# Side-chain swaps in a minibinder against a PIN family toxin

Target, a putative PIN family toxin from a Burkholderiales toxin-antitoxin system: MKSPPRWVVDTNVLISALLWQGTPSKVFELAGDGGIQLLTSRVLLDELAATLVKPKLARFVEATGLSAADMLRNYRRLASTVAVKPLAQAVSRDSDDDAVLACALAARAAIIVTGDDDLLILGKFMEIPILTVAQALGTAIGSEK

Starting binder, 74 residues: GREERIRIKMDYFDFKDVQLSKHIANLERMLKRNERDGSLSDEEEKYFKAFLKSLKKLYAKLKRDIAAYLASLQ

Here is the predicted structure of the unmutated complex.
């Protein structure tokens, strides 16, 4: 029996999953079911922490009844952290995009999951497909060979 | 193996149980406070009431899924 495919998920997808319980939150269910393995890095966890405290999200975070620290702790229980060396980040024109791409490379991810049009237009990075949440869920739930 | 798959599943269930239960409790508190002091606009109240209803449906499903999973382990 083979290990589940490794996914790296960008920060904005995680924010949607944590705050609104829509389609992005199904990524957590897949991880819990053992259908995928979620991979992250210290840099991506720091970015998530910084994003969760932005004023524009404050009312939505407060509405959850959880602190940003609680949400990070919950996410770390479902995800595995990989070590990412600084050299892996030297290839992108945008430093925020570099973090998710560097993590995916280090994790040997099967997919990068994002809603960022600038990443999606690339189609792939180092042979790792870049997909929307809906496309990624389609590969896991109704996989077509 | 089997023990690790069970642990991962139970970690997911605990994560969702904490997340949904606290969100529901906090929205209920906000809406009750609004009845007393009008702290929410009409639009905010409508939004949070609808969101609370959807969270309760998700939590009810989660409880059923947990019960079914625990039964499957026997």
């Amino acid at each position: 029996m083979k290990s589940p495919p490794r996914w790296v998920v960008d920060t904005n997808v995680l924010i949607s999953a944590l705050l609104w319980q829509g389609t992005p939150s199904k990524v957590f269910e897949l991880a819990g079911d053992g259908g995928i393995q979620l991979l992250t890095s210290r840099v991506l966890l720091d970015e998530l922490a910084a994003t969760l405290v932005k004023p524009k999200l404050a009312r939505f975070v407060e509405a959850t009844g959880l602190s940003a620290a609680d949400m990070l702790r919950n996410y770390r229980r479902l995800a595995s952290t990989v070590a990412v060396k600084p050299l892996a980040q030297a290839v992108s024109r945008d430093s925020d995009d570099d973090a998710v791409l560097a993590c995916a490379l280090a994790a040997r991810a099967a997919i990068i999951v994002t809603g960022d049009d600038d990443l999606l237009i690339l189609g792939k990075f180092m042979e790792i497909p870049i997909l929307t949440v809906a496309q990624a869920l389609g590969t896991a739930i109704g996989s077509e060979k | 193996g089997r023990e690790e798959r069970i642990r991962i599943k139970m970690d997911y269930f605990d994560f969702k149980d904490v997340q949904l239960s606290k969100h529901i409790a906090n929205l209920e508190r906000m809406l009750k406070r609004n009845e007393r002091d009008g702290s929410l606009s009409d639009e905010e109240e409508k939004y949070f009431k609808a969101f609370l209803k959807s969270l309760k449906k998700l939590y009810a499903k989660l409880k059923r899924d947990i019960a079914a999973y625990l039964a499957s382990l026997q």

The site was mostly helical. The binder's first helix ran from target Phe28, Gly32, Asp33, Arg77 and Leu78, past Leu18 and Gln21, to the stretch from Glu62 to Leu66. Its second helix faced target Trp20, Gln21, Arg59 and Ala63.

All structures and binding effects were computed rather than measured. Each round started from the best design so far, called the baseline.

## Round 1: Y12V, L20Q

Introducing Y12V and L20Q gave a large decline in predicted binding. Binder Tyr12 had rested against target Phe28, Glu29, Gly32 and Leu78, and binder Leu20 against target Gln21. The variant could not be placed reliably, so its contacts were unknown. Losing the broad aromatic ring was a plausible cause, although the swaps were not separated. Both were dropped.

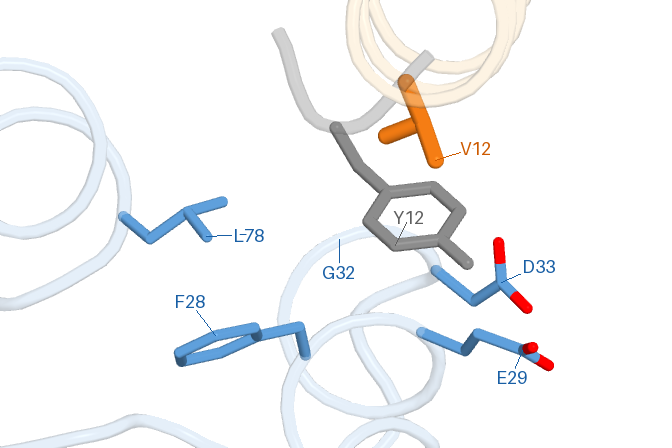
Y12V beside target Phe28, Glu29, Gly32 and Leu78, with the old side chain gray, the new one orange and target residues blue. The close-ups each come from a single predicted structure, whose polar contacts are dashed; a bond that most other predictions lack is treated as absent in the text.

## Round 2: D14K

Carrying D14K, the binder formed a weaker predicted interaction than the baseline. Binder Asp14 had made a salt bridge with target Arg77. Lysine probably turned that attraction into repulsion, though the new complex was too uncertain to show it. The baseline stood.

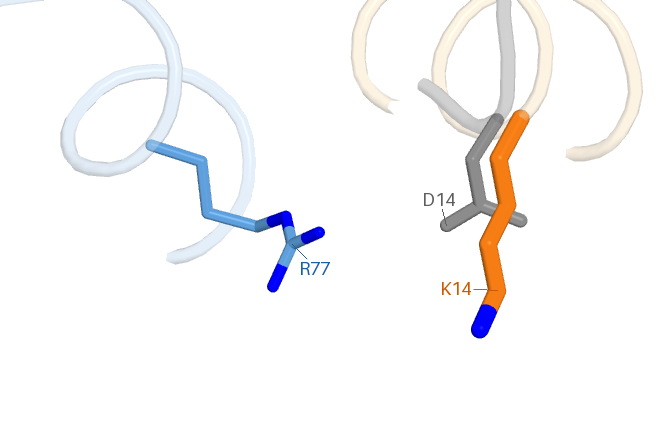
D14K beside target Arg77.

## Round 3: I8T, Y47L, L58F

According to the structural model, I8T, Y47L and L58F decreased binding. Binder Ile8 had leaned on target Gly32 and binder Leu58 on target Gln21, while binder Tyr47 grazed target Trp20 and Phe60. With no dependable structure for the variant, the loss could not be traced to any one swap. None was kept.

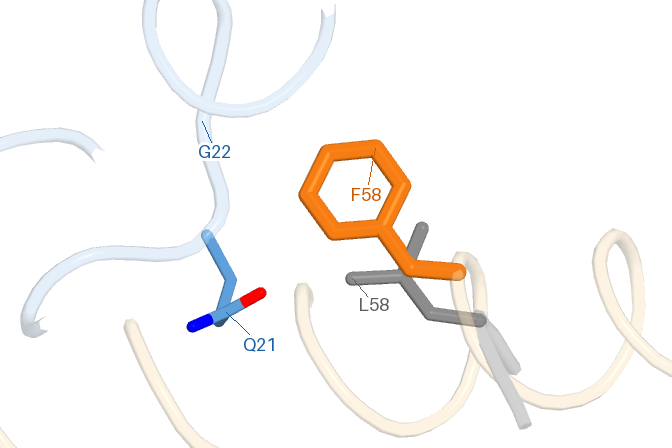
L58F beside target Gln21 and Gly22.

## Round 4: D11N

When D11N was applied, contact with the target was predicted to strengthen. The salt bridge from binder Asp11 to target Arg77 became a hydrogen bond. Binder Asp14 already paired with that arginine, so a neutral amide may have relieved repulsion between neighboring acids while preserving a polar contact. D11N entered the baseline.

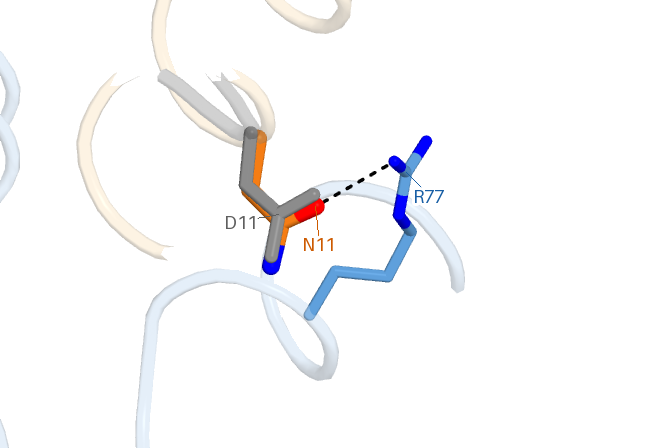
D11N beside target Arg77.

## Round 5: K16N, K22Q, N26H

With K16N, K22Q and N26H made, binding was expected to be far poorer. Binder Lys16 had hydrogen-bonded to target Gln21, and binder Lys22 had lain against target Leu66. Binder Asn26 had hydrogen-bonded to the backbone of target Glu62 and Ala63. No trustworthy arrangement emerged after these first-helix positions changed together, leaving the cause unresolved. The swaps were discarded.

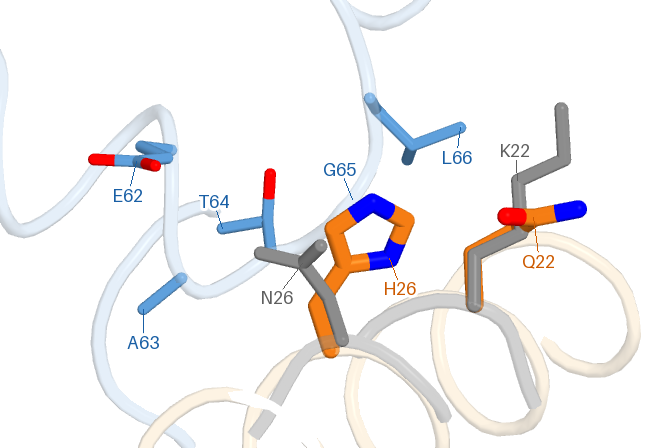
N26H and K22Q along target Glu62 to Leu66.

## Round 6: S54E

The modeled complex suggested that S54E tightened binding relative to the baseline. Neither serine nor glutamate at this second-helix position touched the target consistently, so the contacts did not explain the gain. S54E was carried forward.

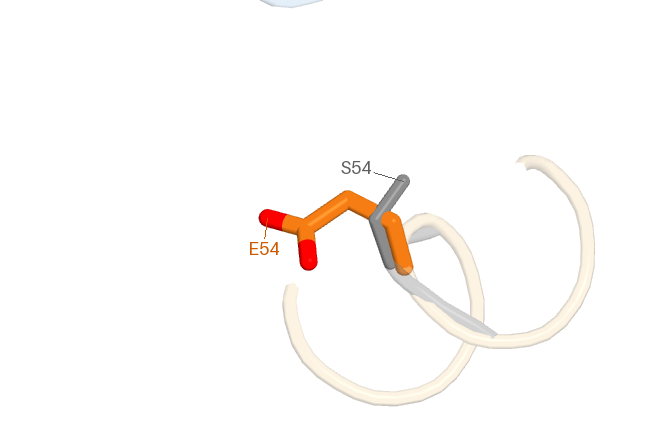
S54E, with no target residue near enough to draw.

## Round 7: D14I, L27I

Introducing D14I and L27I brought an improvement in predicted binding. Binder Ile14 gave up the salt bridge and instead nestled against target Arg77, whose side chain offers a hydrocarbon stretch as well as a charge. Binder Ile27 only brushed target Ala63, where leucine had sat more snugly.

Nearby, binder Phe15 gained contact with target Tyr75 and a backbone hydrogen bond to target Asn74, which binder Val18 now also reached. Binder Leu20 eased away from target Gln21. Closer seating around Asn74 may have explained the gain, but neither swap could be credited alone. Both were kept.

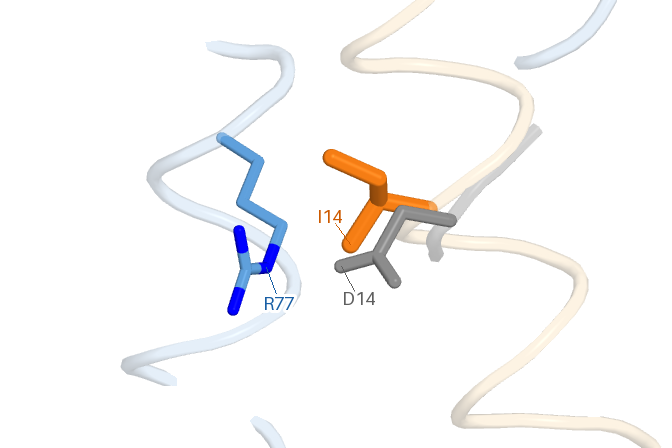
D14I beside target Arg77.

## Round 8: L20Y, N26Q, S39K

Carrying L20Y, N26Q and S39K, the binder roughly matched the baseline in predicted binding. Binder Tyr20 met target Gln21 more fully than leucine had, but binder Gln19 lost its hydrogen bond there. Binder Gln26 lay against target Ala63 and Gly65 without asparagine's backbone hydrogen bonds, and binder loop position 39 still only skimmed target Arg59. Gains and losses may have canceled. The baseline was unchanged.

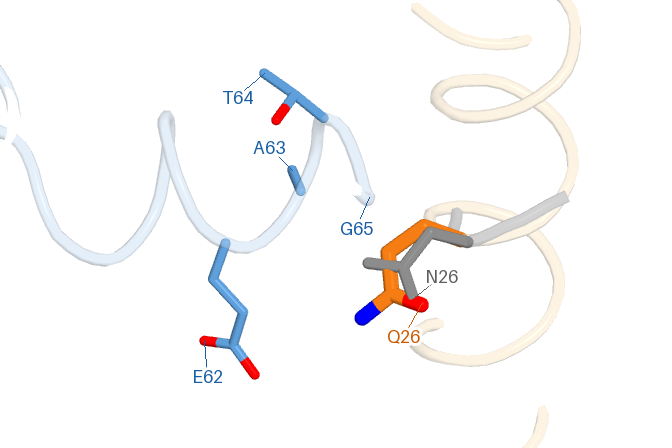
N26Q along target Glu62 to Gly65.

## Round 9: N26G, L58M, Y69F

According to the structural model, N26G, L58M and Y69F increased binding. Binder Gly26 surrendered the hydrogen bonds to target Glu62 and Ala63. Binder Met58 kept leucine's contact with target Gln21, and binder position 69 had no lasting contact before or after.

The binder's Lys22, Ile27 and Met30 gained packing against target Gly65, Ala63 and Arg59, respectively, although its Gln19 lost a hydrogen bond to the backbone of target Leu18. Removing a side chain may have let the helix settle closer, but N26G was not tested alone. All three swaps joined the baseline.

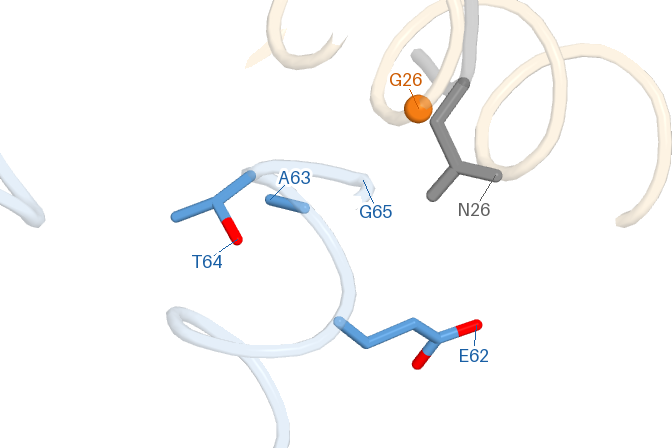
N26G along target Glu62 to Gly65.

## Round 10: F15K

When F15K was applied, contact with the target was predicted to weaken sharply. Binder Phe15 had sat among target Leu18, Phe28, Asn74, Tyr75 and Leu78, whereas lysine held no stable contact. The binder's Ile8, Tyr12 and Ile14 also lost contacts, and new ones with target Asp33 and Gln21 did not compensate. This largely hydrophobic patch probably could not accommodate a charge in place of the ring. Phe15 stayed.

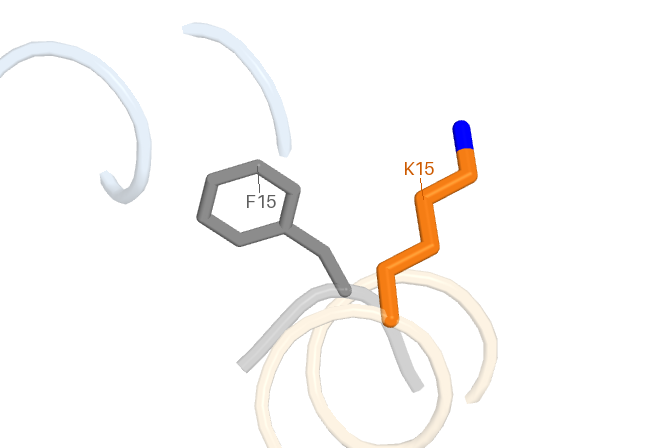
F15K, with the old binder laid onto the new pose and no target residue near enough to draw.

## Round 11: F51H

With F51H made, binding was expected to be comparable to the baseline. Binder Phe51 had pressed against target Trp20 and Gln21. Histidine instead hydrogen-bonded to Gln21, as binder His23 now did too. Polar contacts apparently made up for the lost packing. The swap was not adopted.

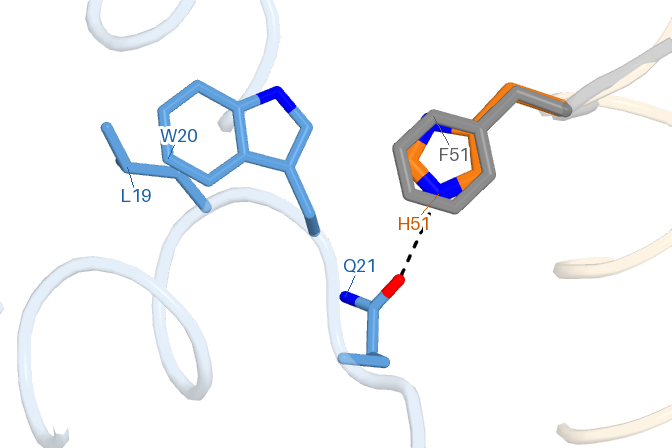
F51H beside target Leu19, Trp20 and Gln21.

## Round 12: K9Y, E44A

The modeled complex suggested that K9Y and E44A loosened binding. Salt bridges from binder Lys9 to target Asp33 and from binder Glu44 to target Arg59 gave way to glancing contacts, and binder Phe15 slipped off target Leu18. Charge pairing at one or both ends of the site probably mattered. Neither swap was kept.

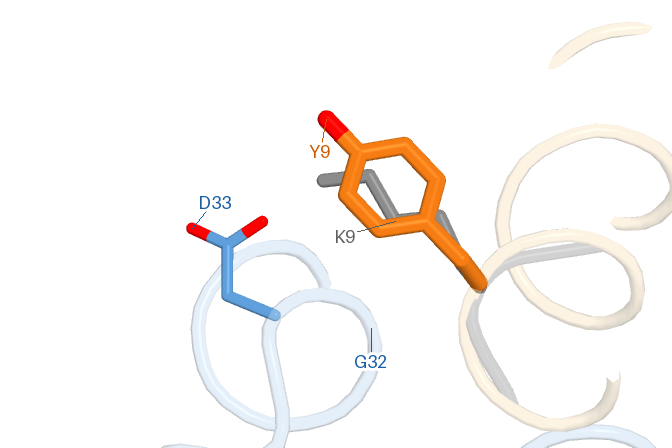
K9Y beside target Gly32 and Asp33.

## Round 13: Y12H, M58H

Introducing Y12H and M58H produced a steep decline in predicted binding. Binder His12 retained target Gly32 but lost Phe28, Glu29 and Leu78, while binder His58 still met target Gln21. The binder's Ile8, Ile14 and Phe15 lost packing too. Farther along, binder Ser39 and Tyr47 gained contacts, but binder Arg33 approached the like charge of target Arg59.

Together with round 1, this pointed to a need for a large ring at position 12, though neither round isolated it. The baseline held.

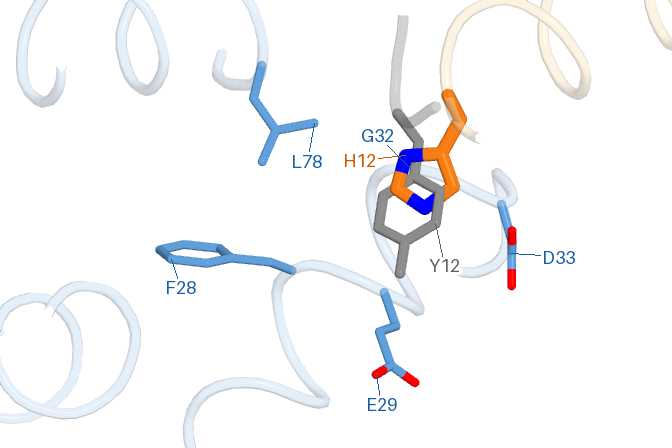
Y12H beside target Phe28, Glu29, Gly32 and Leu78.

## Round 14: F48I

Carrying F48I, the binder formed a weaker modeled interaction than the baseline. Phe48, on the binder's second helix, had covered target Arg59, Phe60 and Ala63. Isoleucine made no persistent contact, presumably because the shorter, branched side chain could not reach. The binder's Ile27, Met30 and Leu40 also lost contacts in that region, suggesting that the ring supported its neighbors. The swap was dropped.

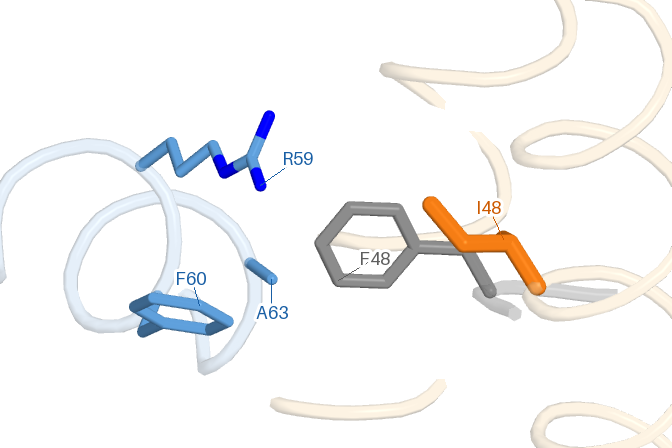
F48I beside target Arg59, Phe60 and Ala63.

## Round 15: N11D, I14T, R36K

According to the structural model, N11D, I14T and R36K left binding essentially unaffected. Binder Thr14 rested on target Arg77 as isoleucine had. Binder position 11 only grazed target Arg77 and Leu78 in either form, and binder position 36 had no regular partner. Aspartate at 11 may have been tolerable now that the acid at 14 was gone. The baseline was retained.

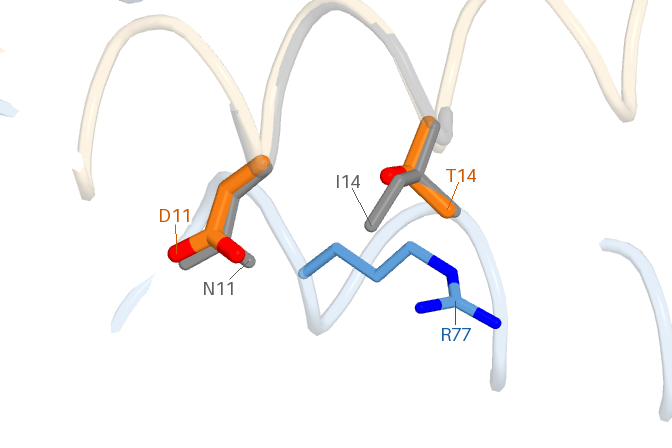
I14T and N11D beside target Arg77.

## Round 16: K22R

When K22R was applied, predicted binding persisted about unchanged. Binder Arg22 preserved lysine's packing against target loop residues Gly65 and Leu66 and added a hydrogen bond to the Gly65 backbone. Binder Leu55 meanwhile lost contact with target Gln21, perhaps offsetting the new bond. The swap was not carried forward.

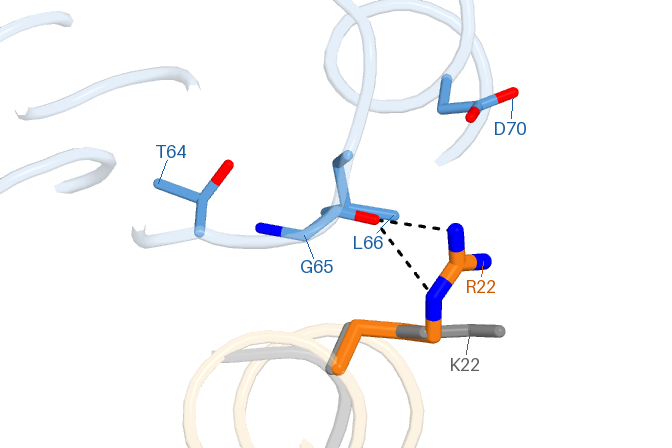
K22R beside target Thr64, Gly65, Leu66 and Asp70.

## The resulting design

The best design was the baseline set in round 9, carrying D11N, D14I, N26G, L27I, S54E, L58M and Y69F. Its predicted binding was far better than that of the start, and its interface was modeled with confidence.

Final sequence: GREERIRIKMNYFIFKDVQLSKHIAGIERMLKRNERDGSLSDEEEKYFKAFLKELKKMYAKLKRDIAAFLASLQ

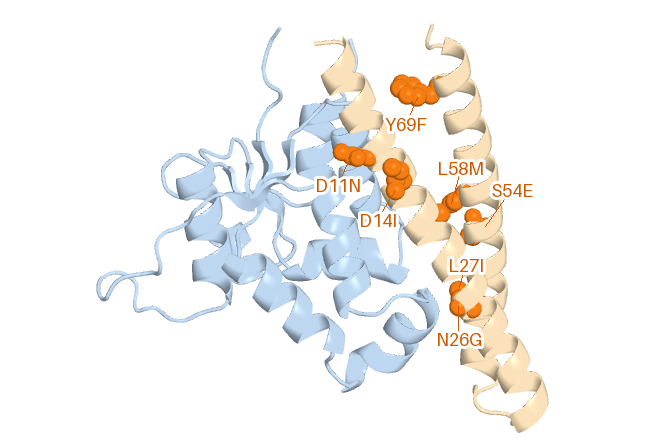
The whole final complex, with the target pale blue, the binder pale orange and side chains that differ from the start as orange spheres.

## What this target wants from a binder

The predictions favored large aromatic side chains on two target patches. Binder Phe15, and probably Tyr12, anchored the surface around target Phe28 and Leu78, while binder Phe48 covered target Arg59, Phe60 and Ala63. They also favored keeping binder Lys9 and Glu44 opposite target Asp33 and Arg59, although these were tested only together.

Near target Arg77, the preferred design had neutral binder residues, asparagine at 11 and isoleucine at 14. Glycine at 26 belonged to a favored combination, and glutamate at 54 helped for no visible reason. Binder position 22 accepted lysine or arginine, and 51 phenylalanine or histidine.

The predictions argued against shrinking the aromatic anchors, putting a charge into the hydrophobic patch at binder position 15, or facing target Arg77 with lysine at 14. They gave no reason to count on an extra hydrogen bond that came at the expense of packing.